The surface this nanobody covered on its target, a bacterial MEKHLA domain-containing protein, was a patchwork of helix, loop and a little strand. Oily side chains sat among polar and charged ones, so a binder had both shape and chemistry to match.

The target sequence: MPVWCLTMTADPAITDPVWARTPHVRWAQRLLDSFHRWTGRQLIDRGGPAAEQARRLFTAPFVVVSHGMEEDPLLNYGNQAALELWEMTWDELVGTPSRRTAEPVNQEERARLLQLVTEHGSIDRYRGVRISATGKRFLVEAATVWNVADEQGRRVGQAATFAQWTRLA

The starting nanobody, 119 residues long: QVQLQESGGGLVQPGGSLRLSCAASGFTFSDNVMMWVRQAPEKGLEWVSTIFMNGKYTYYKDSVKGRFTVSRDNAKNTLYLQMNSLKPEDAAQYYCARPGTSPGEIGYRGQGTQVTVSS

All structures and outcomes here were computed predictions, and none was measured at the bench. Residues are numbered sequentially along each chain, not by an antibody scheme.

Of the nanobody's three binding loops, CDR1 began against the target's Pro61 and Trp165, CDR2 lay along the helix bearing target Gln80, Ala81 and Glu84, and CDR3 reached target Leu43, Phe62, Thr161 and Gln164. Each round changed the best nanobody so far, the incumbent, and was judged against it.

Round 1 changed tyrosine 57 to leucine in CDR2, which on this prediction would weaken binding. The tyrosine had rested against target Gln80, whereas the variant could not be placed on the target with confidence. A flat ring may suit that spot better than a branched chain, though there were no reliable new contacts to examine.

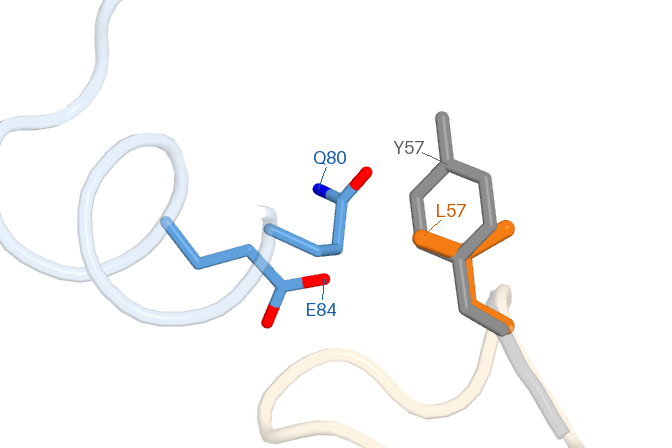
Tyrosine 57 to leucine beside target Gln80 and Glu84, with the old side chain gray, the new one orange and target residues blue. Here and below, any dashes link polar atoms that lie close in one sampled model; the text goes by what most predictions agree on, which may be fewer bonds.

Round 2 changed asparagine 54 to serine, also in CDR2, and predicted affinity rose far above the incumbent's. Asparagine had only grazed target Glu84. Serine hydrogen-bonded to it through both backbone and side chain, probably because its short reach put a hydroxyl at a good distance from the carboxylate. The binder's Pro103 also gained contact with target Ala163. Ser54 was carried forward.

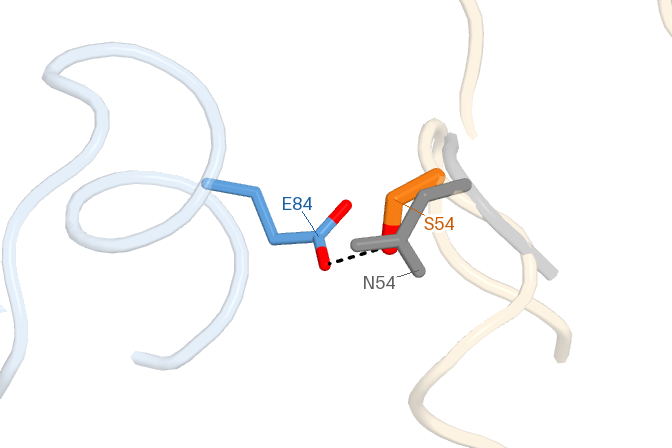
Asparagine 54 to serine, with target Glu84.

Round 3 changed the neighboring methionine 53 to arginine, and one would expect this variant to bind more weakly than the incumbent. Methionine had nestled against target Glu84, Leu85 and Trp165. Arginine added a salt bridge to Glu84 but left Leu85, and as the nanobody shifted, its Asp31 lost a backbone hydrogen bond to target Trp165. The charge pair apparently did not repay the disturbance.

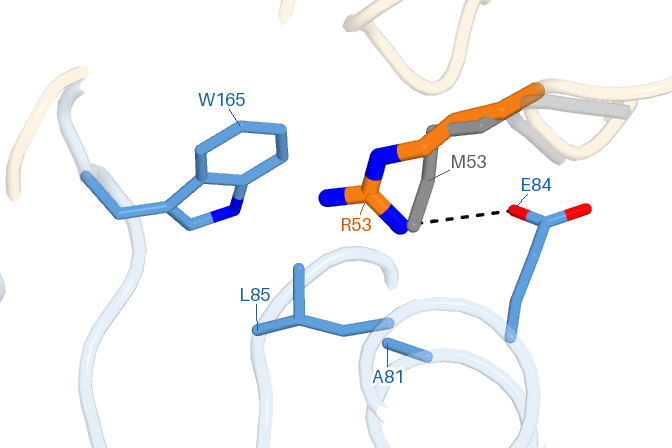
Methionine 53 to arginine among target Ala81, Glu84, Leu85 and Trp165.

Round 4 combined methionine 35 to isoleucine in CDR1 with proline 103 to leucine and isoleucine 106 to glycine in CDR3. Together they were predicted to weaken binding. Position 35 kept target Trp4 but lost Pro61, position 103 traded target Leu43, Phe62 and Ala163 for Arg41, and the new glycine only brushed target Gln164. Lost hydrophobic packing was a plausible cause, but no single change could be blamed.

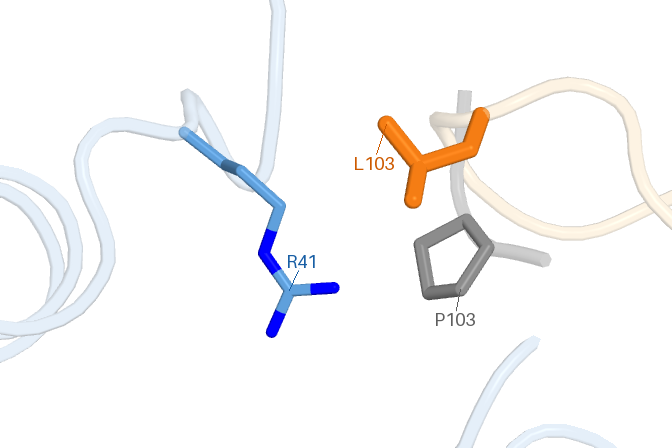
Proline 103 to leucine near target Arg41, with the old binder laid onto the new pose.

Round 5 changed proline 103 to valine alone, and computed affinity improved on the incumbent's. The nanobody resettled, with valine keeping target Phe62 and exchanging Leu43 and Ala163 for Thr161 and Phe162. A compact, branched hydrophobic group may have fitted well against those two aromatic residues. Val103 joined Ser54 in the incumbent.

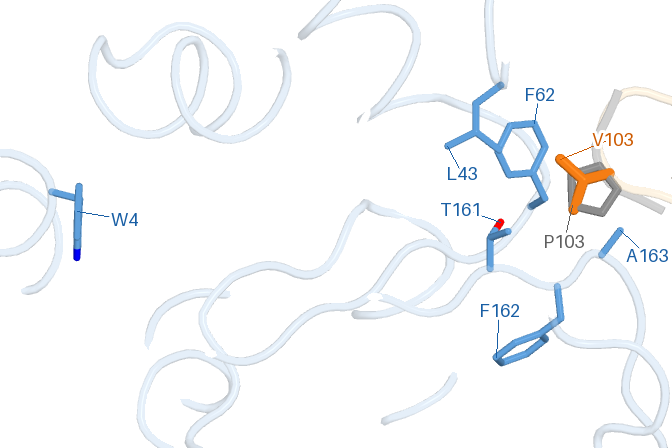
Proline 103 to valine, with target Leu43, Phe62, Thr161, Phe162 and Ala163.

Round 6 changed aspartate 31 to tyrosine, tyrosine 59 to leucine and serine 102 to phenylalanine, one in each loop. The variant would be expected to hold the target less tightly. Tyr31 leaned on target Trp165 and Arg167 but lacked the old backbone hydrogen bond to Trp165. Leu59 touched target Thr9 and Thr59 but gave up tyrosine's hydrogen bond to Gln80, while Phe102 reached target Arg125 and Ala142. The new contacts perhaps failed to offset those lost bonds.

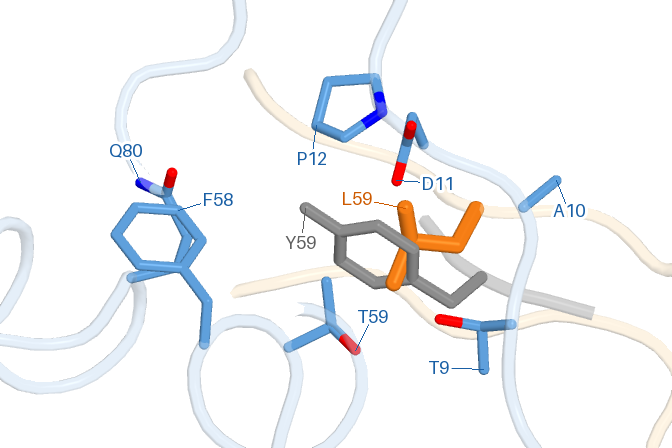
Tyrosine 59 to leucine, with target residues including Thr9, Thr59 and Gln80.

Round 7 grouped tyrosine 59 to leucine with two CDR3 changes, arginine 98 to tyrosine and glycine 104 to alanine. As modelled, these would make binding weaker. Leucine stayed on target Thr59 without bonding to Gln80, Tyr98 merely skimmed target Gln164 where arginine had made a hydrogen bond, and Ala104 found no lasting partner. Missing polar contacts again offered an explanation, although the three effects could not be separated.

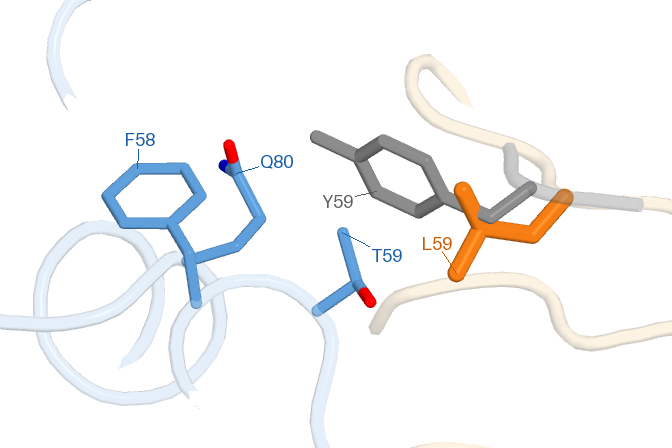
Tyrosine 59 to leucine beside target Phe58, Thr59 and Gln80.

Round 8 tried serine 102 to phenylalanine by itself, and predicted affinity stayed about level with the incumbent's. Both side chains made only glancing contact with target Ala163, and a large ring has little to offer unless it gets buried. This suggested that phenylalanine alone did not explain round 6. The incumbent kept its serine.

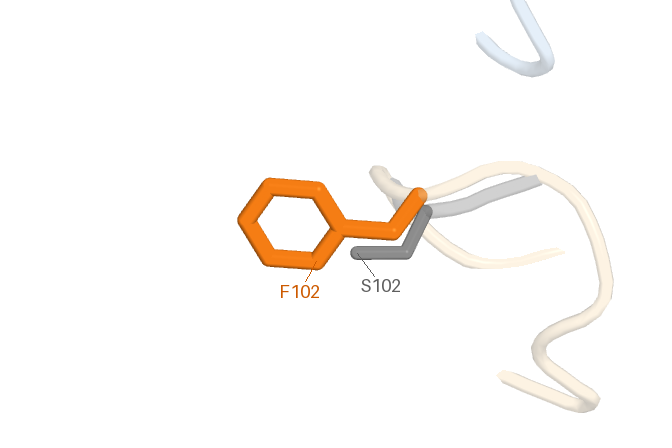
Serine 102 to phenylalanine, with no target residue near enough to draw.

Round 9 changed phenylalanine 52 to serine, serine 54 back to asparagine and serine 102 to tryptophan. One would expect far weaker binding from this variant, for which no dependable pose emerged. In the incumbent, Phe52 had covered target Thr59, Gln80, Ala81 and Glu84, and Ser54 had bonded to that same glutamate. Removing both probably undermined CDR2's hold on the helix, though the tryptophan may also have contributed.

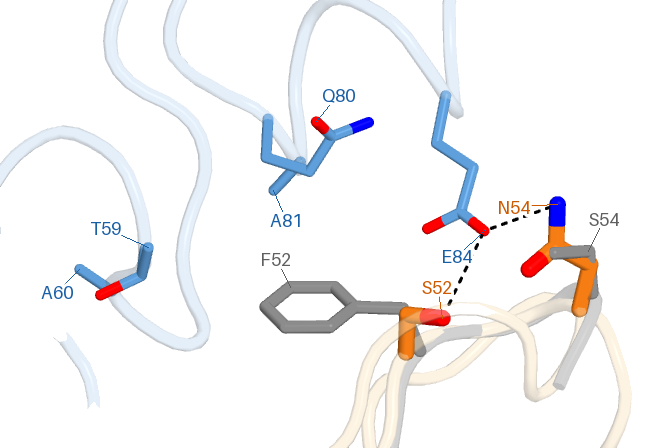
Phenylalanine 52 to serine and serine 54 to asparagine, with target Thr59, Gln80, Ala81 and Glu84.

Round 10 changed valine 103 to methionine, which by this calculation would make binding much weaker. Methionine retained target Phe62 and reached Leu43, but the pose moved and the contacts with target Thr161 and Phe162 disappeared. Since both side chains are hydrophobic, shape seemed to matter here, with the long, flexible chain fitting less well.

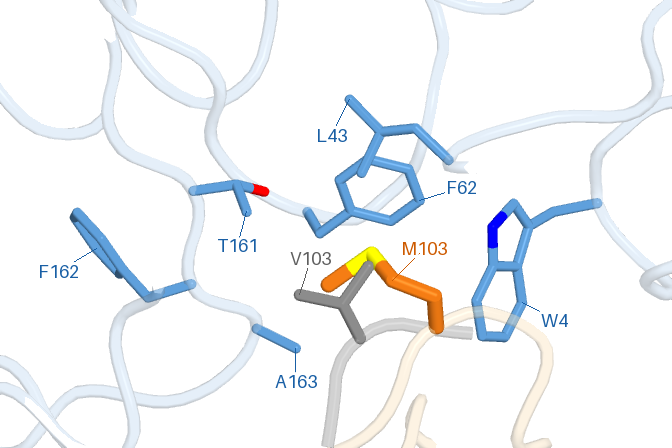
Valine 103 to methionine among target Leu43, Phe62, Thr161 and Phe162.

Round 11 changed tyrosine 57 to arginine, and modelled affinity fell far below the incumbent's. Arginine still lay against target Gln80 and Glu84 and even formed a salt bridge with the latter. However, the nanobody moved: its Val33 left target Pro61 for Gln164 and Trp165, its Phe52 left target Thr59, and its Asp31 lost the bond to target Trp165. The local gain appeared to cost the wider fit.

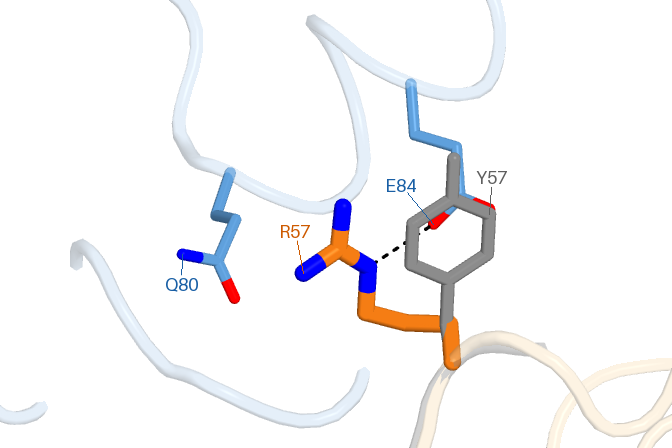
Tyrosine 57 to arginine near target Gln80 and Glu84, with the old binder overlaid on the new pose.

Round 12 repeated methionine 53 to arginine, now with Val103 in place, and the expectation was a much looser hold on the target. This time arginine kept all of methionine's partners, adding a salt bridge to target Glu84 and a hydrogen bond to its backbone. Yet the pose shifted, breaking the bonds from binder Asp31 to target Trp165 and from binder Arg98 to target Gln164. Again, the damage seemed to lie away from the change itself.

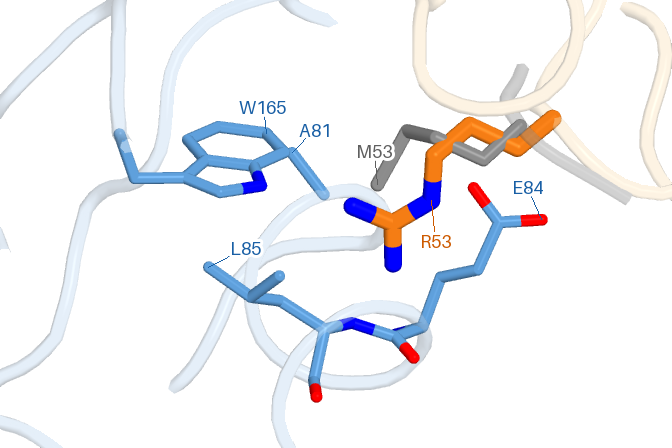
Methionine 53 to arginine, with target Ala81, Glu84, Leu85 and Trp165.

Round 13 changed glycine 100 to methionine in CDR3, and on this prediction binding would weaken. Glycine had made a backbone hydrogen bond to target Gln164, while methionine, in an altered pose, simply rested against that residue. Giving up the bond with little in return may have accounted for the decline.

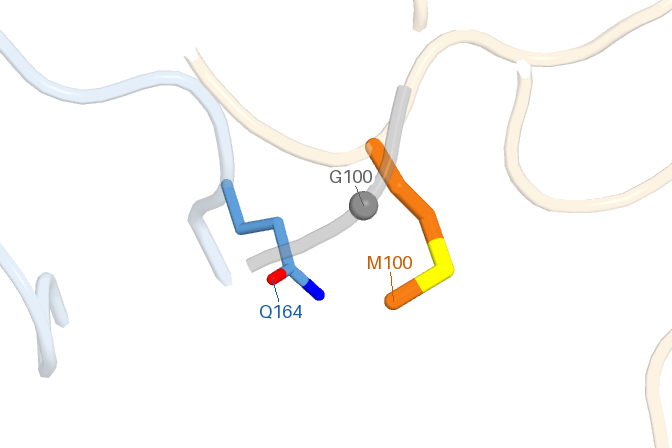
Glycine 100 to methionine beside target Gln164.

Round 14 changed serine 102 to proline, and computed affinity dropped steeply from the incumbent's. Where serine had hardly met target Ala163, proline pressed against it and against target Phe62, Thr161 and Phe162. But the nanobody shifted, and its Val103 lost target Phe62. Proline restricts the backbone and removes an amide hydrogen, so it may have forced the loop into a less favorable shape.

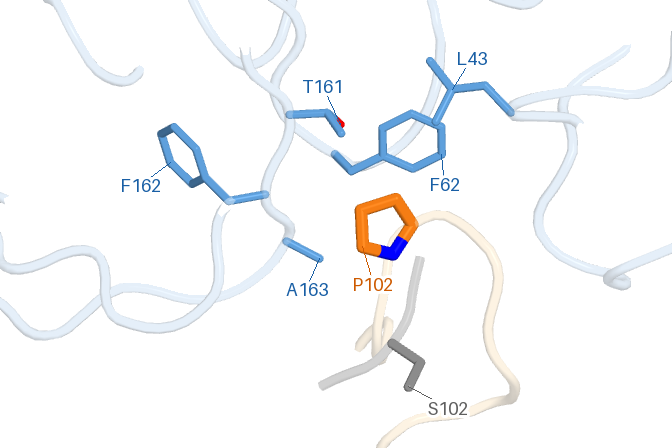
Serine 102 to proline near target Phe62, Thr161, Phe162 and Ala163, with the old binder laid onto the new pose.

Round 15 changed aspartate 31 to tyrosine, phenylalanine 52 to histidine and tyrosine 57 to serine. One would expect this variant to bind far more weakly, and its position on the target was uncertain. Asp31 had bonded to target Trp165, while both CDR2 rings had covered target Gln80 and Glu84. Smaller, more polar replacements plausibly weakened that cover, but the changes' individual shares were unknown.

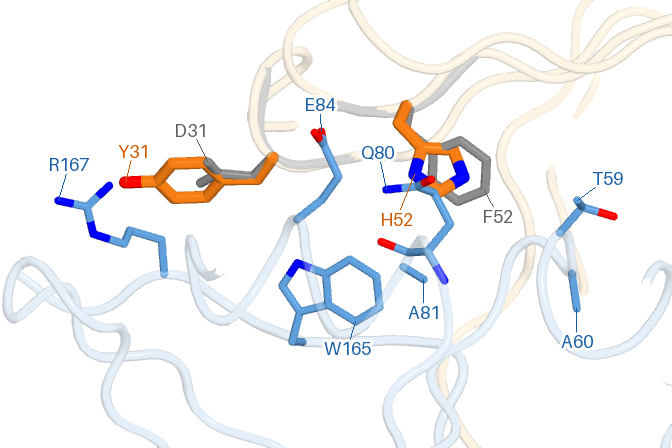
Phenylalanine 52 to histidine and aspartate 31 to tyrosine, laid onto the earlier design's pose, with target Gln80, Glu84, Trp165 and Arg167.

Round 16 changed valine 33 to tryptophan in CDR1, tyrosine 57 to phenylalanine and glycine 100 to isoleucine. Together they were predicted to strengthen binding. Valine had touched only target Pro61. Tryptophan spanned target Pro61, Val63, Ala81 and Trp165 and hydrogen-bonded to Glu84, a good match for a broad hydrophobic ring with one donor nitrogen. Phe57 kept target Gln80 but not Glu84, and Ile100 lost glycine's bond to target Gln164.

As the pose adjusted, binder Thr50 and Phe52 gained target Pro61, binder Asp31 traded its bond to target Trp165 for packing, and Ser54 lost its side-chain bond to target Glu84. The tryptophan's contacts were the most striking, but it was never tested alone, so the credit belonged to the set. All three changes entered the incumbent.

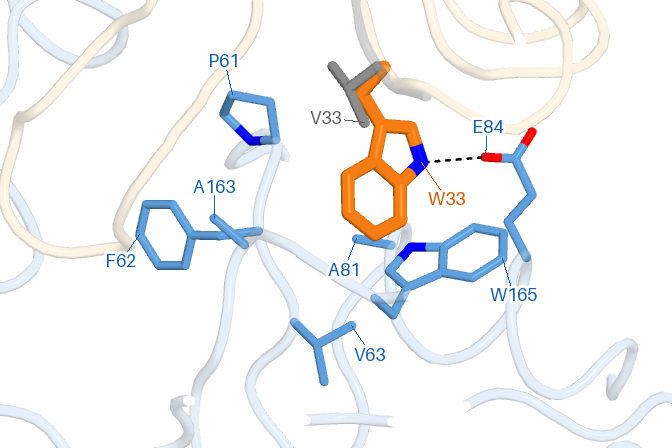
Valine 33 to tryptophan among target Pro61, Val63, Ala81, Glu84 and Trp165.

Round 17 changed glycine 104 to glutamate in CDR3, and predicted affinity declined sharply. Neither residue held a stable contact with the target, and binder Met35 even gained one with target Pro61, so the contacts did not explain the result. The loop may have needed glycine's flexibility or tolerated a charge poorly.

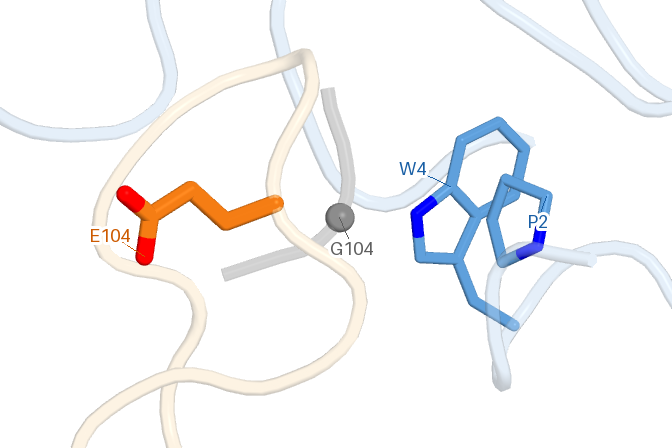
Glycine 104 to glutamate, with target Pro2 and Trp4.

The best design overall was the one from round 16, predicted to bind far more strongly than the start. It carried valine 33 to tryptophan, asparagine 54 to serine, tyrosine 57 to phenylalanine, glycine 100 to isoleucine and proline 103 to valine, and its interface was modelled with confidence.

Its sequence: QVQLQESGGGLVQPGGSLRLSCAASGFTFSDNWMMWVRQAPEKGLEWVSTIFMSGKFTYYKDSVKGRFTVSRDNAKNTLYLQMNSLKPEDAAQYYCARPITSVGEIGYRGQGTQVTVSS

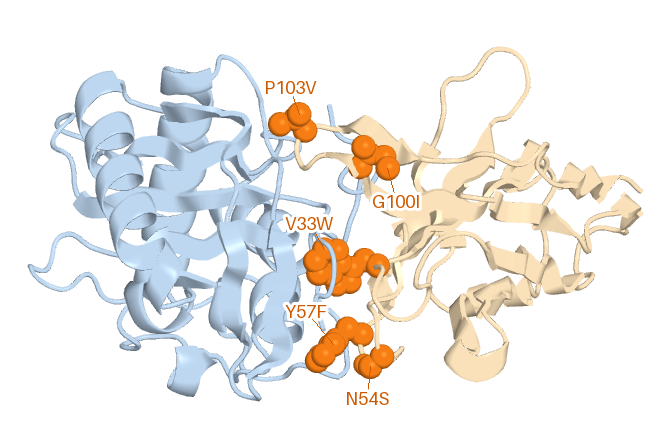
The whole final complex, with the target pale blue, the binder pale orange and side chains that differ from the start as orange spheres.

For this target, the predictions favored uncharged, largely aromatic cover over Pro61 and the helix running through Gln80 to Leu85. On the binder, that meant phenylalanine at 52, methionine at 53, an aromatic ring at 57 and a small serine at 54 to bond with target Glu84. Tryptophan at 33 bridged this area and target Trp165, though its support came only from a combined change. Asp31 and Tyr59 seemed worth keeping, also on the evidence of grouped changes.

In CDR3, the favored design had Arg98 and the backbone of Pro99 hydrogen-bonding to target Gln164, a compact valine at 103 and glycine at 104. Partners here depended on the pose: Val103 ended up against target Phe35 and Arg41, while Ser102 took over target Phe62 and Thr161.

The predictions argued against arginine at binder positions 53 or 57, despite the salt bridge to target Glu84, and against stripping the rings from CDR2. They also disfavored methionine at 100 or 103, proline at 102 and glutamate at 104. An attractive new contact was worth having only when the interface as a whole still fitted.